User: The target is CDP-glucose 4,6-dehydratase from Candidatus Accumulibacter, possibly just one domain of it.

Target sequence: MEELVIQPAFWKDRRVLLTGHTGFKGSWLAMWLQSMGARVVGYALPPSTQPNLFELAGLARQMVSILADIRDPERLRRAFTDHPPEVVFHLAAQARINLFCP

Starting nanobody, numbered sequentially along the chain: EVQLVESGGGVVQPGGSLRLSCVASRIDFKYSLMAWYRQTPGNQRDWLATIAGNGKTAYADSVKGRFTVSRDNAKNTVYLQMNSLRPEDTALYYCRDLIGDYWGQGTLVTVSS

In silico complex, binder last:
Amino acid sequence: MEELVIQPAFWKDRRVLLTGHTGFKGSWLAMWLQSMGARVVGYALPPSTQPNLFELAGLARQMVSILADIRDPERLRRAFTDHPPEVVFHLAAQARINLFCP
Amino acid sequence: EVQLVESGGGVVQPGGSLRLSCVASRIDFKYSLMAWYRQTPGNQRDWLATIAGNGKTAYADSVKGRFTVSRDNAKNTVYLQMNSLRPEDTALYYCRDLIGDYWGQGTLVTVSS
């Protein structure tokens, strides 16, 4: 995927998989992509904070939201199969960052 | 250079209203994700509200129902309408471009009897 020049037309109807969408940064990125017409699918553990932007923005009602662990390879593979992305954003550094790299 | 300039702060009595403005320059404002924050001395900046280019909004529970964020894309301006103001709303108020990670200089709101 080329460097994503900020061109709103690029995102219209673009299939996007976003890991970490339940975190604050992931939630505002989802809002932003949707505002430009992207078809965003989220994959993350449930939100770890209260309050959290994911719930306050009502994102679960506005996107496909898969609440699962990125370390579950079968569930992740199924997410890619069910919702084949054109672009992937990896923001999932939730709770397990010490298992991957401090 | 990117600039975000807040205005509209001032002194108001409890129960009053103020409307803050933030004018953005040198950003693609129509497609921006804009937010309002506030800060009291010795504390971190608190997120208050976010508005996307398509008008979708989100609010912190502490201000929901009292504050309304809006935008005018033709004027490159985001607004914060603050109603039913309380002394605890006294703070320095900032606008932020969340995607570009730019902050304004802030506008002071004082709510006092």

Expert: All the structures and binding effects here come from model predictions, so experiments might show something different.

User: What does K56Y do to the starting nanobody?

Expert: It is predicted to bind far worse. Lys56, in the binder's CDR2, only grazes the target's Met31, Gln34 and Gln62, and with tyrosine there the complex has no reliable pose. A bulky ring may fit poorly where a flexible, charged chain can bend toward solvent. The starting design remains the reference.

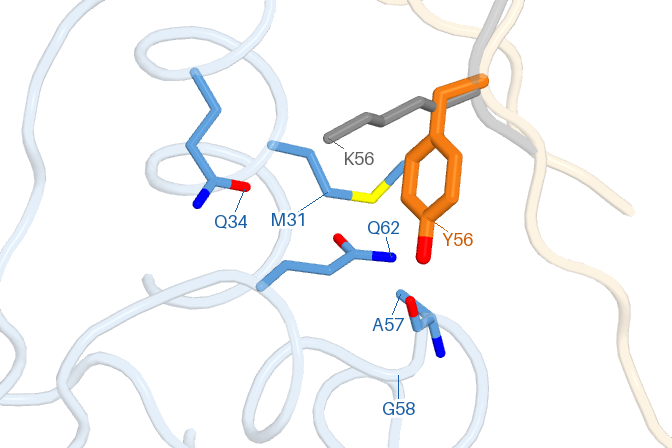
K56Y laid onto the earlier design's pose near target Met31, Gln34 and Gln62, with the old side chain gray, the new one orange and target residues blue. Only one of the repeated predictions is pictured each time, with dashes for its possible hydrogen bonds; only those that persist from model to model count as bonds in the text.

User: How does I99L in CDR3 compare?

Expert: Predicted affinity decreases sharply, so the edit is dropped. The binder's Ile99 rests against the target's Trp28 and Trp32, whereas the leucine mutant cannot be placed with confidence. The two side chains have the same size and similar hydrophobicity, which suggests that the position of the branch matters beside these rings.

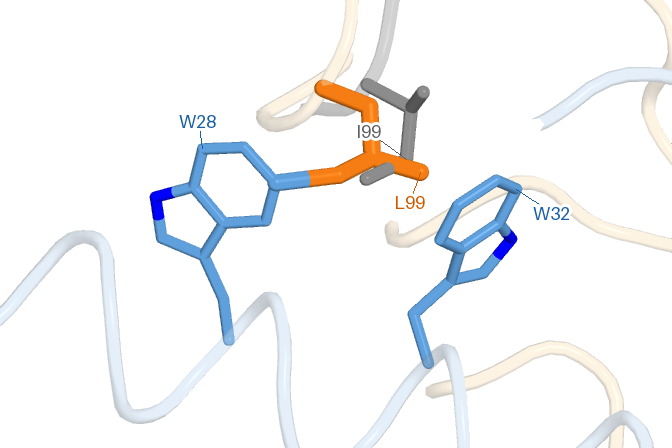
I99L beside target Trp28 and Trp32.

User: And the opposite swap next door, L98I?

Expert: That edit is computed to be favorable, and the mutant becomes the reference. The binder's residue 98 packs against the target's Trp28 both before and after, so no new partner explains the gain. Isoleucine branches closer to the backbone, which may steady CDR3 or present a better surface to the indole ring.

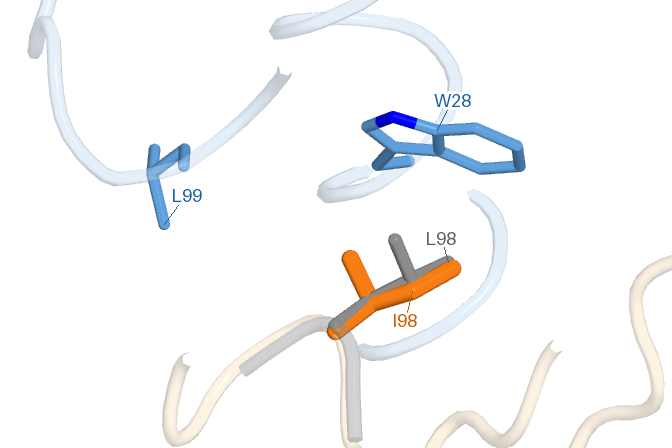
L98I with target Trp28 and Leu99.

User: With Ile98 carried forward, what happens with G53I?

Expert: Predicted affinity is much lower. Gly53 in the binder's CDR2 lightly touches the target's Ser35, and the isoleucine mutant has no convincing binding pose. There may be no room for a side chain here, or the loop may need a backbone conformation that glycine adopts easily. Gly53 stays.

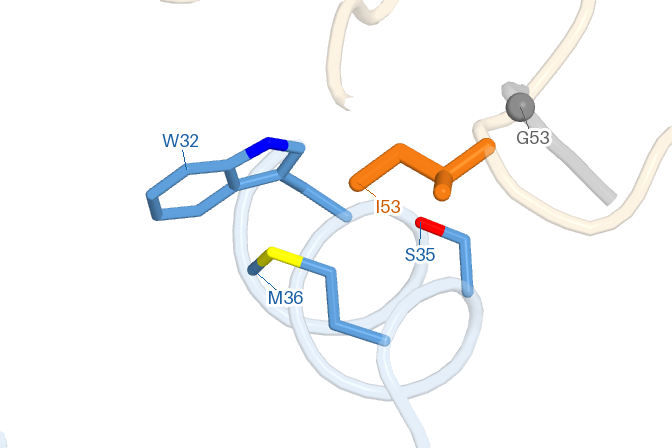
G53I laid onto the earlier design's pose, near target Trp32, Ser35 and Met36.

User: What about D28I in CDR1?

Expert: This mutant is predicted to bind much worse and is set aside. The binder's Asp28 brushes the target's Pro8, while isoleucine brushes the target's Ile6 instead. Trading one marginal contact for another does not explain so large a loss. Aspartate might help shape CDR1, or simply suit a position at the edge of the interface.

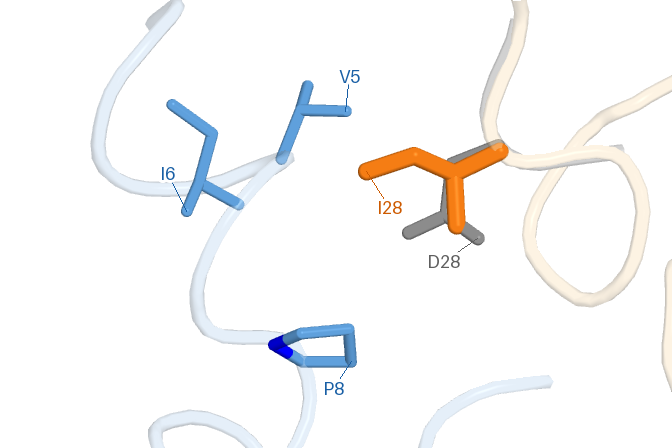
D28I near target Val5, Ile6 and Pro8.

User: Back at position 53, how does G53V fare?

Expert: It is computed to be strongly unfavorable. In place of the light contact between the binder's Gly53 and the target's Ser35, there is again no dependable pose. Valine is smaller than isoleucine, but both branch right next to the backbone, so the same crowding or loop strain could account for both results.

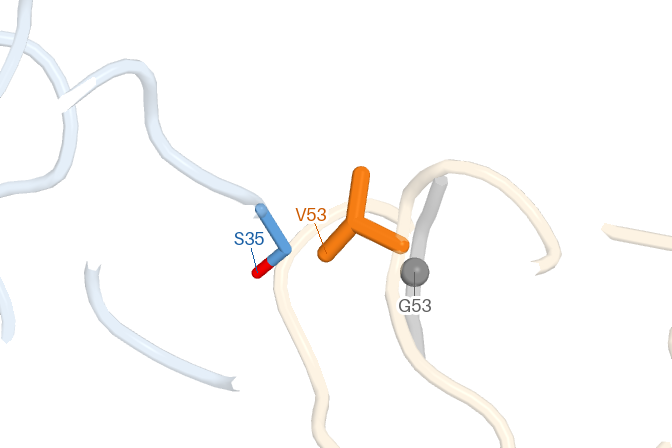
G53V next to target Ser35.

User: What is the effect of A58T?

Expert: Predicted affinity decreases by a large margin. Ala58, in the binder's CDR2, sits against the target's Ala57, and threonine leaves the binding arrangement uncertain. Contact between alanines implies a close approach of the backbones, which probably leaves little space for an added methyl and hydroxyl. The reference still differs from the start only by L98I.

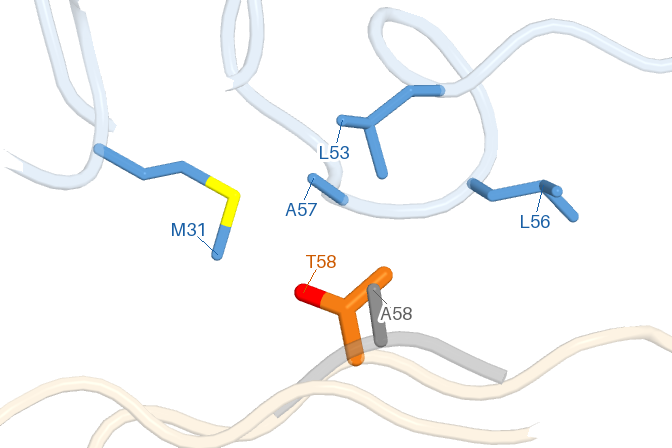
A58T among target Met31, Leu53, Leu56 and Ala57.

User: How does Y31M turn out?

Expert: The mutant is predicted to bind far worse. Tyr31 in the binder's CDR1 lies against the target's Pro8 and Met36 and forms a backbone hydrogen bond to the target's Trp32. With methionine, no trustworthy pose emerges. Aromatic rings pack well on proline, and a flexible chain may be a poor substitute for that flat surface.

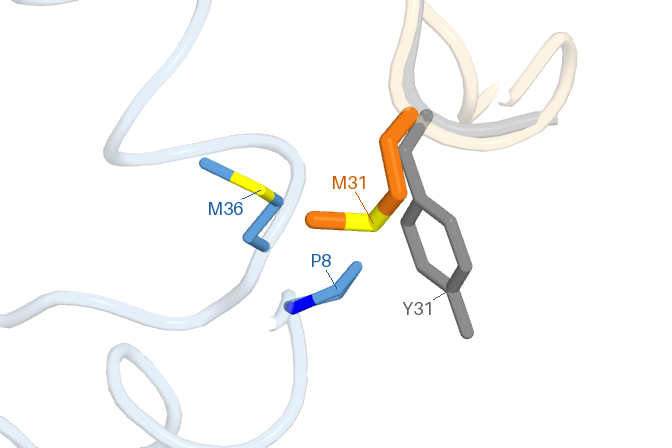
Y31M laid onto the earlier design's pose, by target Pro8 and Met36.

User: What does an aromatic ring do in CDR3, with I99F?

Expert: Predicted affinity is far lower, and the reference is unchanged. In the Ile98 background, the binder's Ile99 packs on the target's Trp32, but the phenylalanine mutant finds no clear way to sit on the target. A ring could in principle stack with tryptophan, yet it may be too wide and rigid for this space.

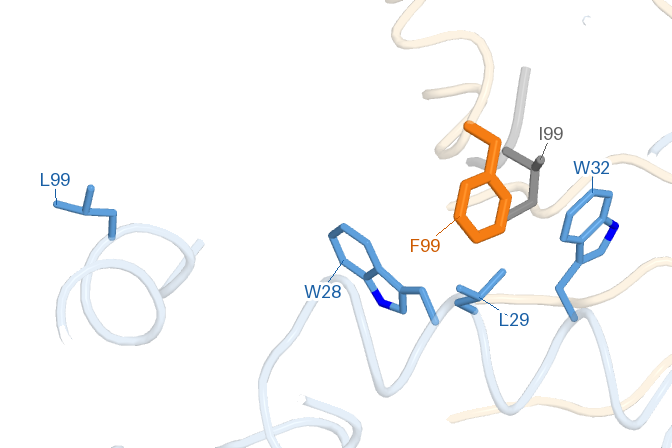
I99F with target Trp28, Leu29, Trp32 and Leu99.

User: And I99M at the same position?

Expert: Predicted affinity increases, so Met99 joins Ile98 in the reference. The binder's methionine packs on the target's Trp32, as isoleucine does. The likely difference is fit: an unbranched chain can adapt to a space that seems to exclude leucine and phenylalanine, both of which widen at the gamma carbon. Its polarizable sulfur also suits an aromatic neighbor.

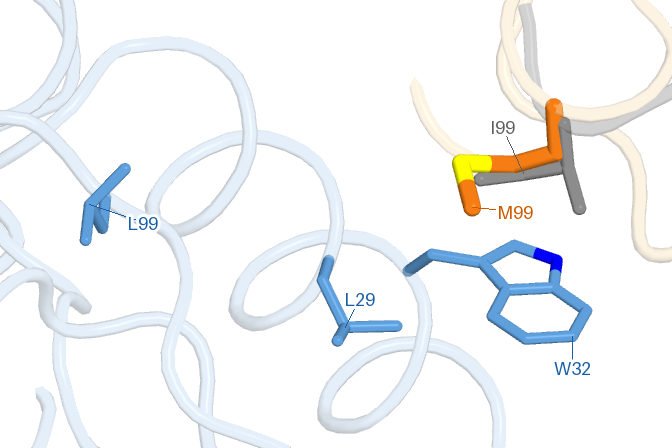
I99M near target Leu29, Trp32 and Leu99.

User: What does Y31N do to this reference?

Expert: It is predicted to bind worse, so Tyr31 is retained. The binder's Asn31 keeps tyrosine's contacts with the target's Pro8 and Met36, along with the backbone hydrogen bond to Trp32. The partners are the same, but a small polar amide presumably covers these nonpolar residues less well than a ring does. Why asparagine preserves the pose when methionine does not is unclear.

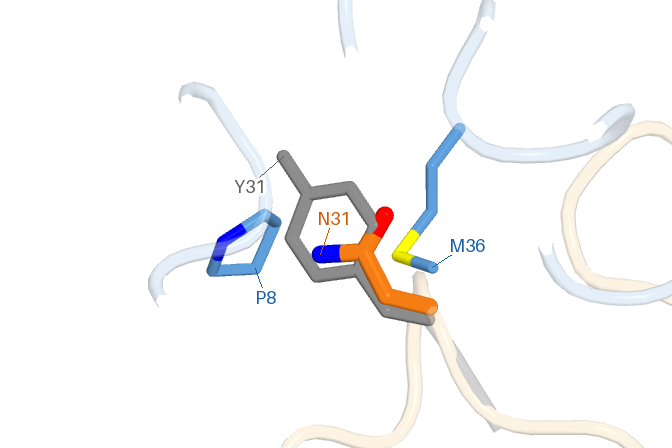
Y31N beside target Pro8 and Met36.

User: How about N54I in CDR2?

Expert: The edit is computed to be highly unfavorable and is not kept. The binder's Asn54 rests on the target's Ser35, while the isoleucine mutant lacks a well-defined pose. A polar amide is a plausible match for serine. Asparagine is also common in tight turns, and with glycines on either side it may support a loop shape that isoleucine resists.

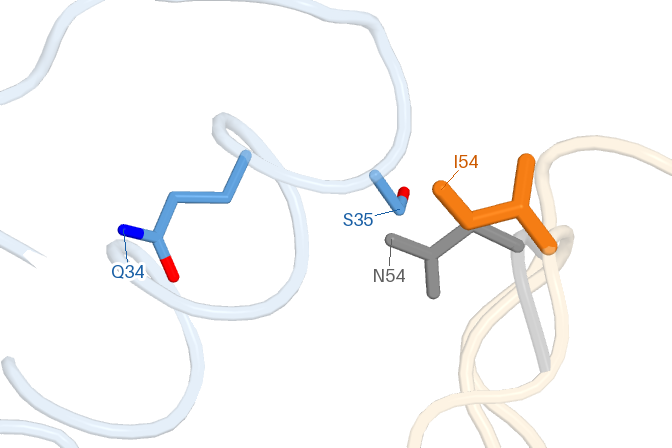
N54I laid onto the earlier design's pose, near target Gln34 and Ser35.

User: What comes of T50V?

Expert: This mutant is predicted to bind better and becomes the reference, carrying Val50, Ile98 and Met99. Thr50 in the binder's CDR2 only skims the target's Trp28 and Met31, whereas valine packs against Met31. The edit replaces a hydroxyl with a methyl while keeping nearly the same shape. That probably gives methionine a better nonpolar partner without demanding extra room.

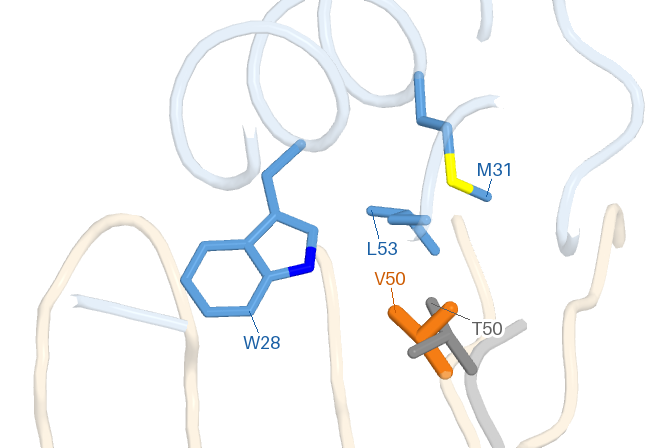
T50V with target Trp28, Met31 and Leu53.

User: Next is R96Q, at the base of CDR3.

Expert: Predicted affinity is much lower. The binder's Arg96 just reaches the target's Pro102, and glutamine makes no consistent contact with the target. So faint a contact hardly explains the size of the loss. Arginine's length or charge may matter for holding CDR3 in shape, though the contacts do not establish that.

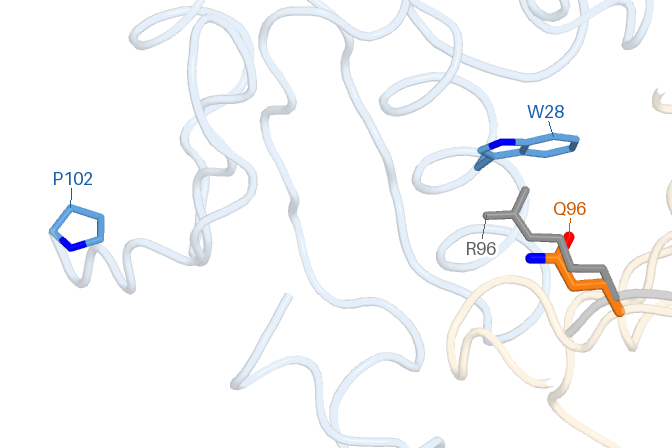
R96Q with target Trp28 and Pro102.

User: Does the smaller residue in R96S behave differently?

Expert: No, it too is predicted to bind far worse. Serine gives up the fleeting contact between the binder's Arg96 and the target's Pro102 and gains no stable replacement. Both substitutes are shorter than arginine and neutral, so these mutants cannot separate the role of reach from that of charge. Arg96 stays in the reference.

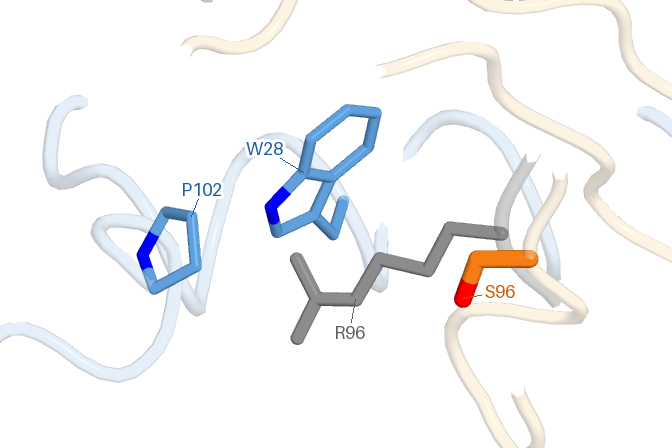
R96S with target Trp28 and Pro102.

User: What happens with L33Y in CDR1?

Expert: Predicted affinity decreases steeply, and the edit is discarded. In the reference, the binder's Leu33 nestles against Trp28, Met31 and Trp32 on a target helix. The tyrosine mutant cannot be positioned reliably. Leucine appears to fill this hydrophobic spot already, so a longer, rigid ring with a hydroxyl would likely collide with the helix.

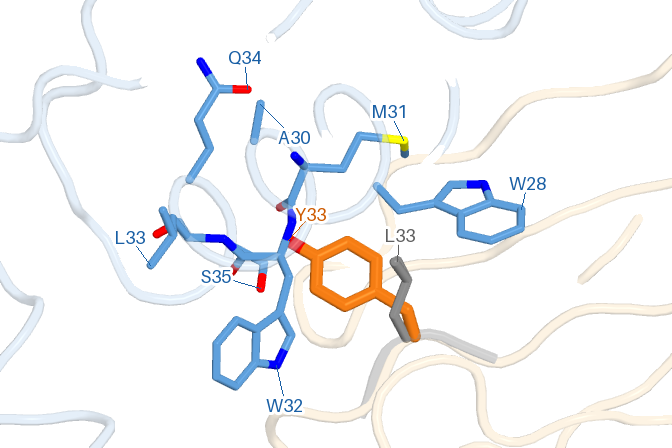
L33Y laid onto the earlier design's pose, with target residues including Trp28, Met31 and Trp32.

User: And removing a methyl group, with A52G?

Expert: That is computed to be very unfavorable. Ala52 in the binder's CDR2 makes glancing contact with the target's Ser35, and glycine has no lasting target contact. The lost contact alone seems too small to account for the result. Another glycine just before Gly53 could make the loop too flexible to hold its binding shape, so alanine remains.

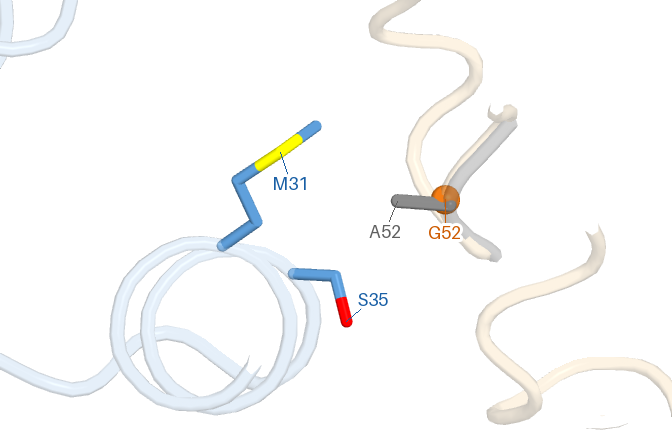
A52G near target Met31 and Ser35.

User: What about I98V?

Expert: Predicted affinity is about the same, and the reference keeps Ile98. The binder's valine packs against the target's Trp28 just as isoleucine does, so the extra carbon seems to add little. Both residues are beta-branched, unlike the original leucine, which supports the idea that branching near the backbone is what helps here.

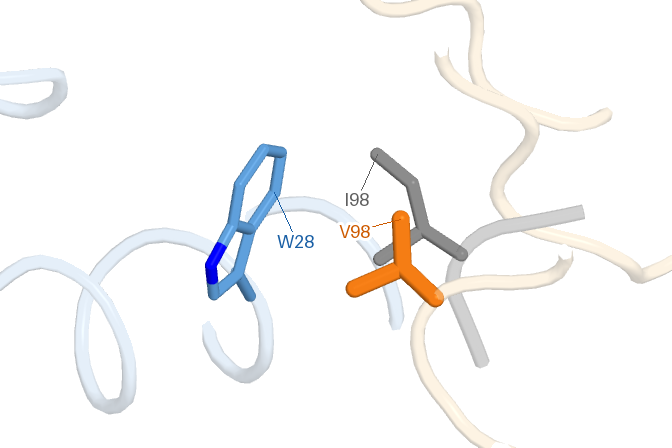
I98V against target Trp28.

User: How does Y31D compare with the reference?

Expert: It is predicted to bind much worse and is not adopted. At this stage the binder's Tyr31 packs on the target's Pro8 and keeps its backbone hydrogen bond to Trp32, while aspartate yields no credible pose. Aspartate is close to asparagine in shape, so its more severe effect may reflect the cost of putting a negative charge against a nonpolar patch.

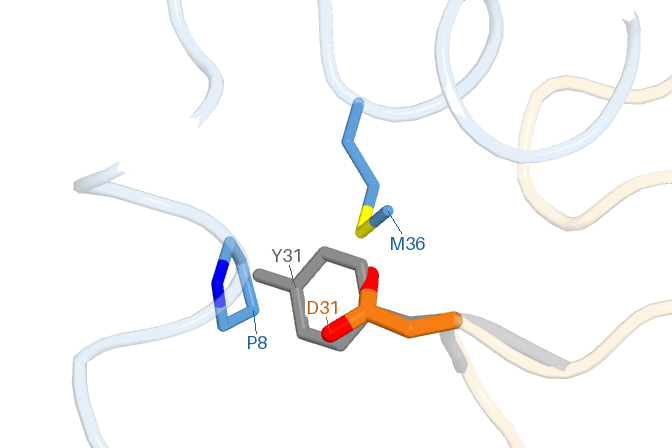
Y31D laid onto the earlier design's pose, by target Pro8 and Met36.

User: Which design is best overall?

Expert: The nanobody with T50V+L98I+I99M is predicted to bind far better than the starting design, and its interface is modelled with confidence. Each of these edits improves predicted affinity when added on its own to the reference of the moment.

Final sequence: EVQLVESGGGVVQPGGSLRLSCVASRIDFKYSLMAWYRQTPGNQRDWLAVIAGNGKTAYADSVKGRFTVSRDNAKNTVYLQMNSLRPEDTALYYCRDIMGDYWGQGTLVTVSS

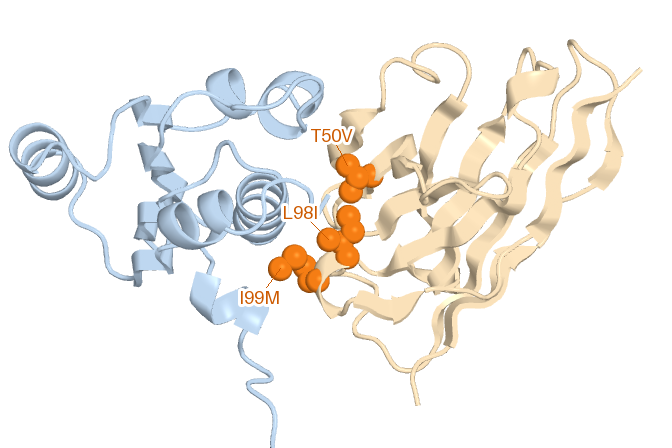
The whole final complex, with the target pale blue, the binder pale orange and the side chains that differ from the start as orange spheres.

User: What does this target want from a binder?

Expert: The predictions favor closely fitted nonpolar side chains against the target helix bearing Trp28, Met31 and Trp32. The binder's Leu33 contacts each of these residues. Around it, the preferred choices are a beta-branched isoleucine or valine at 98 for Trp28, a flexible methionine at 99 for Trp32, and valine at 50 for Met31.

On one side, the binder's Tyr31 covers the target's Pro8 and makes a backbone hydrogen bond to Trp32, and it outperforms methionine, asparagine and aspartate. Elsewhere, the binder's framework Trp47, which no mutant tests, packs on the target's Leu53 and Leu56, while the binder's small Ala58 meets the target's Ala57. Near the target's Ser35, the predictions favor keeping the binder's Ala52, Gly53 and polar Asn54.

They disfavor larger rings at binder positions 33, 56 and 99, leucine at 99, and branched side chains at 53, 54 and 58. They also argue against treating light contacts as free to change, since the tested replacements of the binder's Asp28, Ala52, Lys56 and Arg96 all lower predicted affinity greatly. The computed gains come from modest changes in shape or polarity where the binder already meets the target's hydrophobic helix.